Researcher: An aspartate stands out at this site. It sits on a helix of the target, an HD domain-containing protein from Mycenaceae, with a glutamate one helical turn before it. Which sequences are we discussing?

Modeller: Two chains, each numbered from its first residue.

Target: MSLATESHFLATIRTIDPHIDNSVVENMAANLQTRYSEPQRAYHTIEHVSFMLSALKTESTPPRGIIELAIWFHDCVYSPIKGSPWNEHESIHVWEEFVAETKSDEMIKLRAAVTSLIEATIDHAIPSSLPSPLETADVALLLDLDMSILGQPPSDYDRYAQGVRTEYAHYPDEEYRVGRTKVLQTFLARGKIFIGDGKEELETRARMNIQSEINRLKV
Starting binder: MLTPRQRLRKRYRRAFEEAHRRLFEAAEEEAARSGSSDALRSASFAYALLKARLLERYYAELRELDRR

Co-folded model of the target and the binder:
């Protein structure tokens, strides 16, 4: 059963502050569902959110609310044309406007931590300062969840790769092949794709999947 | 006080954001003038290539810092 539901979002918010006006939280939950159903999305859909929420539940019991919120909001604005960092800055804007709409001191206490989590997804790096209650481990976990599709079985990776091709439909095949190859090469150029401890098998599979896609992109 | 690695990341992030602003501000002005989205598509591709080059340089410089 998918965890990326309106009721799950409501439950996360109510755990933080049960006194927030229900209409404010319900409107944002519906807005997020609409955003993740946008026609330009093929990989960055509600399924991406669901995958990350499910993986978070396995990695952390109980999951931290700031990480759940970052998962919900980090891709909520997505333009393949405009790209990073515009996407993430606009997604942060949606998050911060929601916090203001809640009129909740408890949400305000978490605002900067979730903003920093979303910001970190721009370049998948640990930020230089960690606003309370954010911890280094929270950032590492979010970033590794966001990248974990790379280390999935080949059929799951290929579906992801096809989704990215669809999102970049504005590129002719030759331009896409060149640009995608360069992006994939930057992943391989990292010393580590995954930041957390115990990710050696995931790392190995991701590098194999990436190299396999690079080979397929050659003419 | 930022460490050398943190200063490098900050410099890269600034270059990245400036390149995005320059390319897309120009493309948006052209698209508005011409009524065509061709400039936006071209900027998107140019930015993707520039971003990849900036990342490649960033990782190379990061490796140099790590060597001592």
């Amino acid at each position: 059963m998918s965890l990326a539901t309106e009721s799950h979002f409501l439950a996360t918010i109510r755990t933080i502050d049960p006194h927030i006006d229900n209409s404010v939280v319900e409107n944002m939950a519906a807005n997020l569902q609409t955003r993740y159903s946008e026609p330009q999305r093929a990989y960055h859909t509600i399924e991406h959110v669901s995958f990350m929420l499910s993986a978070l539940k396995t990695e952390s019991t109980p999951p931290r609310g700031i990480i759940e919120l970052a998962i919900w909001f980090h891709d909520c604005v997505y333009s393949p044309i405009k790209g990073s960092p515009w996407n993430e800055h606009e997604s942060i804007h949606v998050w911060e406007e929601f916090v203001a709409e809640t009129k909740s001191d408890e949400m305000i206490k978490l605002r900067a931590a979730v903003t920093s989590l979303i910001e970190a997804t721009i370049d998948h790096a640990i930020p230089s300062s960690l606003p309370s209650p954010l911890e280094t481990a929270d950032v590492a976990l979010l970033l590794d969840l966001d990248m974990s599709i790379l280390g999935q079985p080949p059929s799951d990776y290929d579906r992801y790769a096809q989704g990215v091709r669809t999102e970049y439909a504005h590129y002719p095949d030759e331009e896409y092949r060149v640009g995608r190859t360069k992006v994939l090469q930057t992943f391989l150029a990292r010393g580590k794709i995954f930041i957390g401890d115990g990710k050696e098998e995931l790392e190995t599979r991701a590098r194999m999947n990436i190299q396999s896609e690079i080979n397929r992109l050659k003419v | 006080m930022l460490t050398p690695r943190q200063r490098l990341r900050k410099r890269y992030r600034r270059a990245f954001e400036e390149a995005h602003r320059r390319l897309f501000e120009a493309a948006e002005e052209e698209a508005a003038r011409s009524g065509s989205s061709d400039a936006l598509r071209s900027a998107s591709f140019a930015y993707a290539l520039l971003k990849a080059r900036l990342l490649e340089r960033y990782y190379a410089e990061l490796r140099e810092l790590d060597r001592r």

The aspartate is target D123 and the glutamate is E119. In the starting model, binder helix 1 meets this acidic pair with two arginines: R9 forms a salt bridge with D123, and R13 forms one with E119. Binder helix 2 runs along target residues Y171 to R190. Structures and binding outcomes alike are computed estimates, and only experiments could confirm them.

Researcher: The first candidate carries R13->L on helix 1 and R63->E near the end of helix 2. What happens?

Modeller: The modelled interaction gets stronger, so this candidate becomes the template. R13 held E119 by a salt bridge and lay against I122 and D123. L13 gives up the charge but still rests on all three, while the neighbouring R9 now pairs with E119. At the other end, R63 hardly met A189, whereas the E63 side chain hydrogen-bonds to the backbone of G191. A likely reason is that leucine suits I122 while R9 still answers the acidic charge, though the pair of substitutions can't be separated.

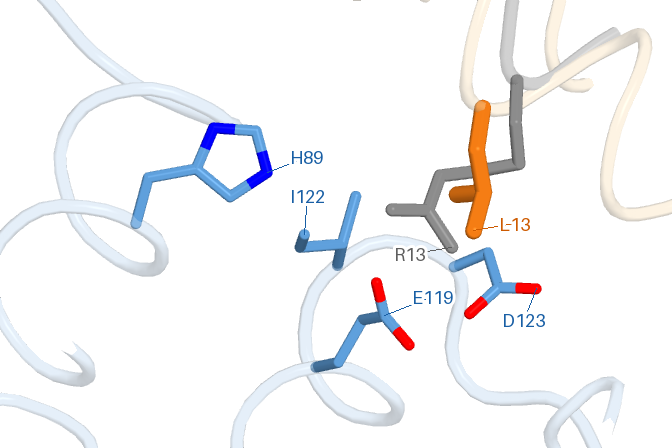
Binder R13->L beside target residues H89, E119, I122 and D123, with the old side chain in gray, the new one in orange and the target in blue. In every panel, a dashed line is a polar contact in that particular model; a bond that most other predictions lack is treated as absent in the text.

Researcher: On that template, take R5->V near the start of helix 1 and A52->G in the middle of helix 2.

Modeller: This candidate is predicted to weaken binding by a large margin, and the template stays. R5 only grazed target I126, and V5 meets nothing reliably. A52 sat against K182; G52 has just a slight touch on K182 and T186. Elsewhere, R9 loses its salt bridge with E119. Glycine may loosen the helix, but these contacts don't fully account for so large a fall.

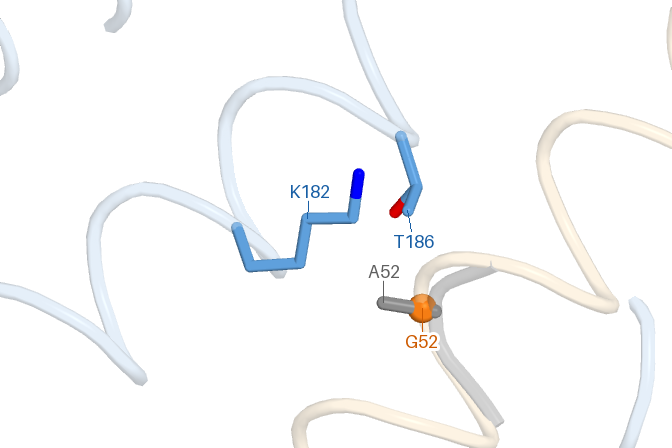
Binder A52->G beside target residues K182 and T186.

Researcher: Next come L13->I, at the position facing E119 and I122, and E56->N, further along helix 2.

Modeller: The modelled interface deteriorates badly, so the template is unchanged. I13 keeps I122 and D123 but loses E119. E56 rested on T186, and N56 makes only faint contact there. R9 swaps its salt bridge with E119 for a hydrogen bond to that residue's backbone, and E17 leaves H89. Isoleucine is as greasy as leucine but branches differently, so shape may matter here; the shared blame with N56 remains unresolved.

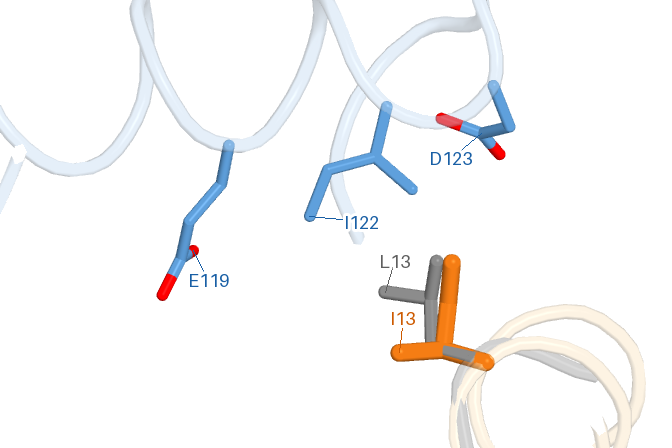
Binder L13->I beside target residues E119, I122 and D123.

Researcher: What about K51->Y and Y59->D, both on helix 2?

Modeller: It is expected to be a much weaker binder, and the template stands. K51 hydrogen-bonded to S84 and lay against it. The Y59 side chain hydrogen-bonded to the backbone of D123 and covered R190. Neither new side chain is placed reliably in the model, so their contacts can't be described. One plausible factor is that aspartate is too small to replace tyrosine's broad ring.

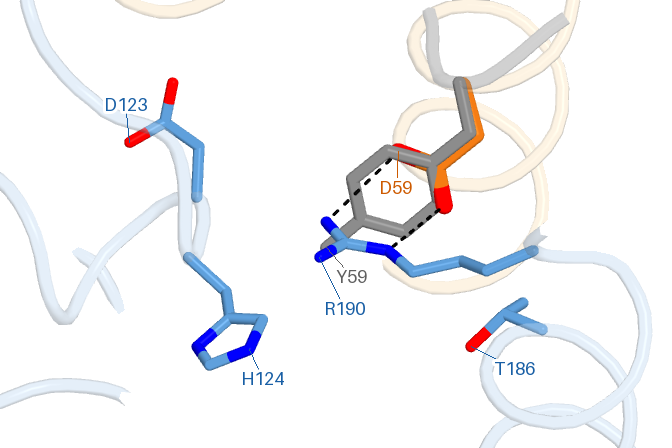
Binder Y59->D beside target residues D123, H124, T186 and R190.

Researcher: Now E28->D, towards the end of helix 1, with R41->P, early in helix 2.

Modeller: Binding is predicted to weaken greatly; the template is kept. D28 preserves the salt bridge that E28 makes with K82. R41 lay against H170, but P41 has no lasting contact with the target. R9 and L13 both lose E119, and E56 loses T186. Proline fits poorly within most helices, which may contribute, but this candidate doesn't isolate it.

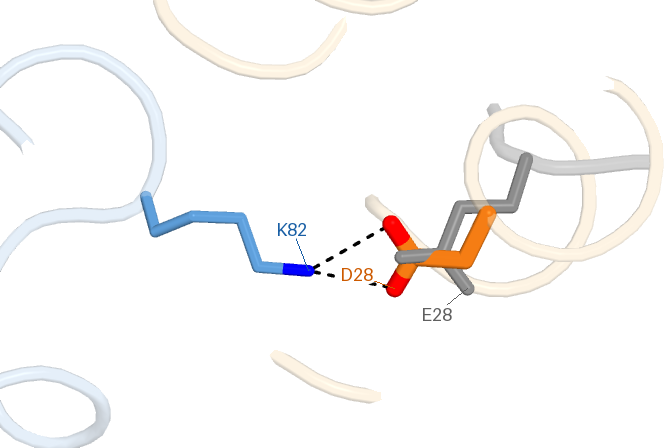
Binder E28->D beside target residue K82.

Researcher: Position 41 again, this time R41->I, together with Y47->L on the same helix.

Modeller: The modelled interaction becomes far weaker, and the template doesn't move. I41 still rests on H170. Y47 used its side chain to hydrogen-bond to the backbone of S84 and also lay against that residue; L47 keeps only a marginal touch on K82 and S84. K51 loses its hydrogen bond to S84, and R9 and L13 again lose E119. Leucine has no polar group to replace tyrosine's hydrogen bond, a probable part of the cost.

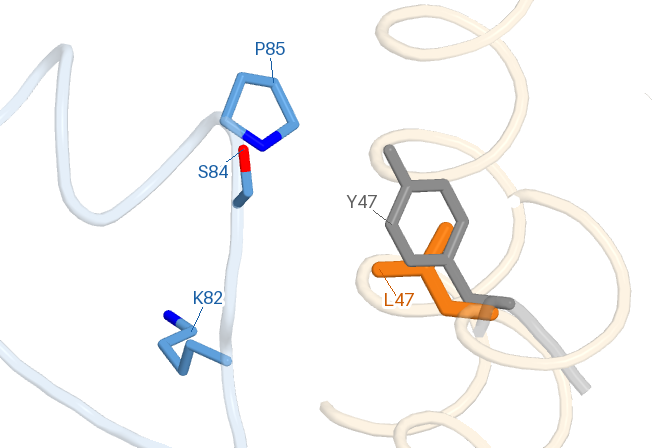
Binder Y47->L beside target residues K82, S84 and P85.

Researcher: And F16->Y in the middle of helix 1, with E63->I near the end of helix 2?

Modeller: A large drop in binding is predicted, leaving the template as it was. F16 nestled against P85 and I122; Y16 makes only light contact with P85 and D123. I63 loses the hydrogen bond E63 made to the backbone of G191. Y59 gains T186, A189 and a hydrogen bond to R190, yet R9 loses its salt bridge with E119. Tyrosine's added hydroxyl may sit poorly in a greasy spot, though I63 could share the blame.

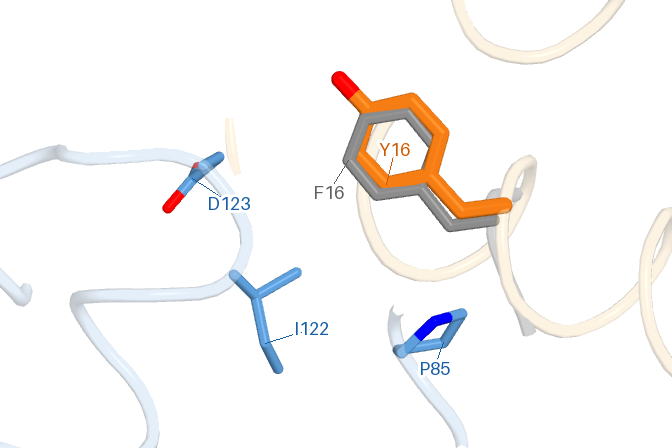
Binder F16->Y beside target residues P85, I122 and D123.

Researcher: Position 47 returns with Y47->N, next to A48->L.

Modeller: The modelled interface improves, and this candidate is the new template. N47 retains the side-chain hydrogen bond to the backbone of S84, without tyrosine's packing. A48 had only a brush with Y171, while L48 settles against Y171, G179 and V183. S44 also gains a hydrogen bond to H170, though E56 leaves T186. The larger greasy side chain at 48 probably helps fill that surface, but the two substitutions arrive together.

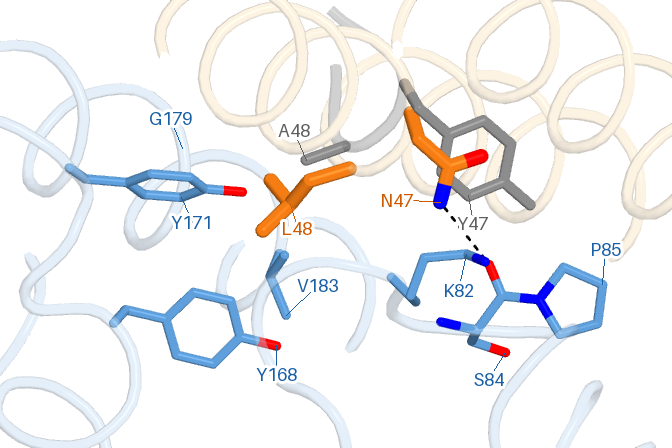
Binder A48->L and Y47->N beside target residues K82, S84, P85, Y168, Y171, G179 and V183.

Researcher: From the new template, consider E28->R on helix 1 and N47->F on helix 2.

Modeller: It is expected to be a far weaker binder, so the template holds. R28 loses the salt bridge with K82 and finds no dependable partner. F47 lies against S84 and P85 but gives up N47's hydrogen bond to the S84 backbone. S44 loses its hydrogen bond to H170, and K51 loses one to the backbone of I122. Phenylalanine's side chain can't hydrogen-bond as asparagine's can, which may matter; the pair doesn't show which change costs more.

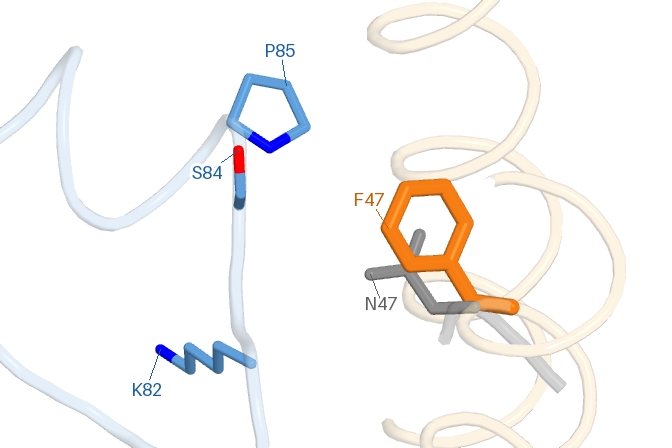
Binder N47->F beside target residues K82, S84 and P85.

Researcher: How does M1->G at the chain start fare with Y58->Q on helix 2?

Modeller: Predicted binding is essentially unchanged, and the template remains. Residue 1 is clear of the target in both forms. Y58 hydrogen-bonded to D123 and rested on it; Q58 keeps the hydrogen bond without the packing. Glutamine's polar side chain seems an adequate substitute in this setting.

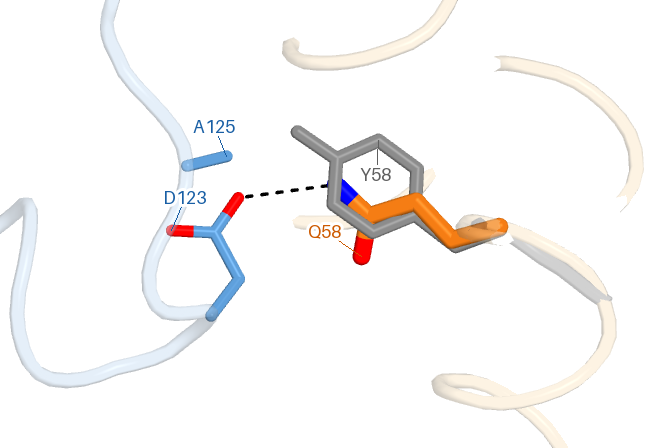
Binder Y58->Q beside target residues D123 and A125.

Researcher: Then two on helix 1: Q6->E and E17->S.

Modeller: The modelled interaction stays level, with no change of template. Q6 met S128 and S129 only lightly, and E6 sits more firmly against S128. E17 rested on H89, while S17 is in slight contact with P85 and H89. L13 loses D123 and H20 loses its packing against K82, but Y12 picks up D123 and F16 picks up S84. These small exchanges may simply offset one another.

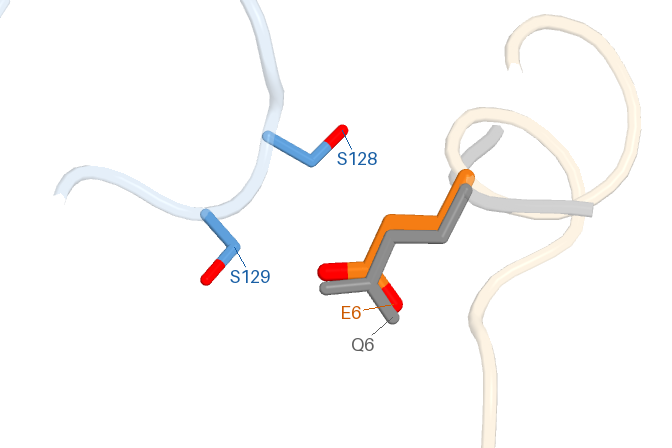
Binder Q6->E beside target residues S128 and S129.

Researcher: Y58->Q comes up again, now with L49->V on helix 2.

Modeller: No real shift in binding is expected, and the template stays. L49 lay against K182, and the shorter V49 has no lasting contact. Q58 again keeps the hydrogen bond to D123 without tyrosine's packing. L48 adds contact with Y168, and the Q6 side chain hydrogen-bonds to the backbone of S128, which might compensate.

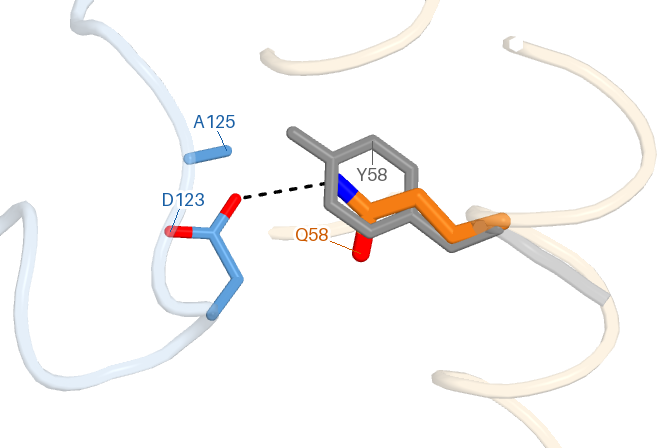
Binder Y58->Q beside target residues D123 and A125.

Researcher: Position 48 gets a bigger ring in L48->W, alongside L62->G near the end of helix 2.

Modeller: Binding is predicted to weaken plainly, so the template is retained. W48 touches more of the target than L48 did, adding Y168, Y176 and R180 to Y171, G179 and V183. L62's faint contact with A125 disappears with G62. R9 loses its salt bridge with E119, and L13 also leaves E119. Tryptophan's bulk may gain local contact at the expense of the rest of the interface, though G62 could contribute.

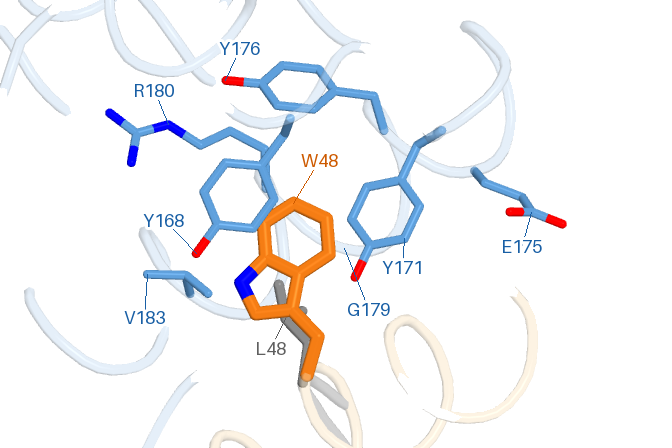
Binder L48->W beside target residues Y168, Y171, E175, Y176, G179, R180 and V183.

Researcher: What do K10->R on helix 1 and R53->E on helix 2 do?

Modeller: The modelled interface is neither better nor worse, and the template is unchanged. Position 10 has no settled target contact as lysine or arginine. R53 has none either, while E53 just reaches K182. Their charges are opposite, but so slight a contact would probably add little.

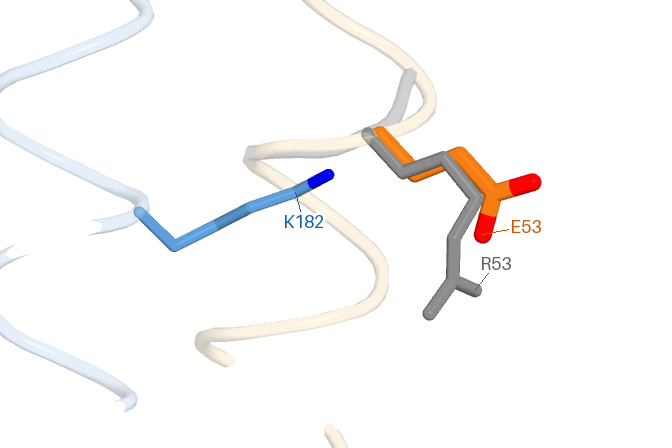
Binder R53->E beside target residue K182.

Researcher: Lastly, E28->R is back, paired with A52->V.

Modeller: Predicted binding holds steady, and the template stands. R28 again loses the salt bridge with K82. V52 reaches K182, V183 and T186, where A52 met only K182. E63 loses its hydrogen bond to the G191 backbone. Valine's extra greasy surface may offset those losses. E28->R therefore need not cause a large fall, which shifts suspicion in its earlier pairing towards N47->F without proving it.

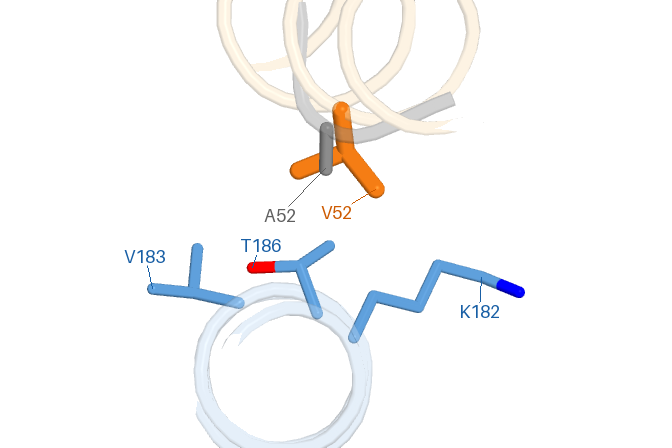
Binder A52->V beside target residues K182, V183 and T186.

Researcher: Which sequence is the overall best?

Modeller: The template from the Y47->N and A48->L candidate, which also carries R13->L and R63->E. It is expected to be a much stronger binder than the starting design.

Final binder: MLTPRQRLRKRYLRAFEEAHRRLFEAAEEEAARSGSSDALRSASFANLLLKARLLERYYAELEELDRR

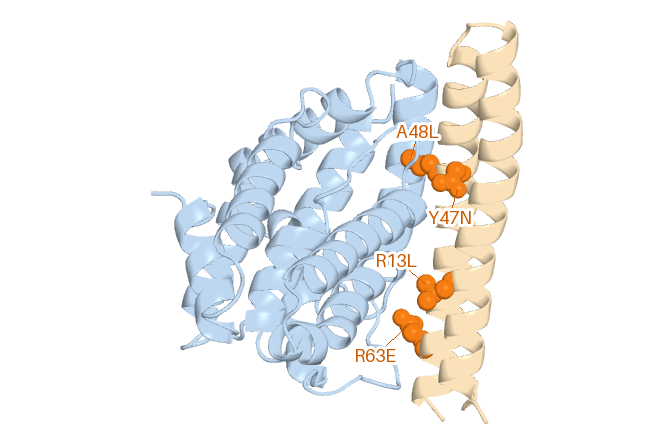
The whole final complex, with the target in pale blue, the binder in pale orange and the side chains that differ from the start as orange spheres.

Researcher: So what does this target want from a binder?

Modeller: On helix 1, the predictions favor a positive R9 facing E119 and D123, with greasy L13 and F16 beside I122. R9's salt bridge with E119 vanishes in most candidates that weaken and in none that hold level, though that is only an association. Isoleucine at 13 and tyrosine at 16 both appear in much weaker candidates, each with a partner change.

On helix 2, position 47 favors a compact polar side chain that can hydrogen-bond to the S84 backbone; leucine and phenylalanine there accompany large losses. Position 48 favors a mid-sized greasy residue against Y171, G179 and V183: leucine appears in the improved design, while tryptophan accompanies a decline. Position 52 accepts alanine or valine near K182, with glycine a risk. K51 and Y59 are best left alone, since changing them together is costly.

Other positions look more forgiving. Glutamine can replace Y58 while keeping the hydrogen bond to D123, and valine at 49 or serine at 17 is tolerated in the pairs tested. The salt bridge from E28 to K82 and the hydrogen bond from E63 to G191 look helpful but not essential, since losing both alongside A52->V leaves predicted binding level. Proline at 41 is best avoided, though its own effect is never isolated. Above all, the predictions favor keeping the whole interface in place over adding bulk at one spot.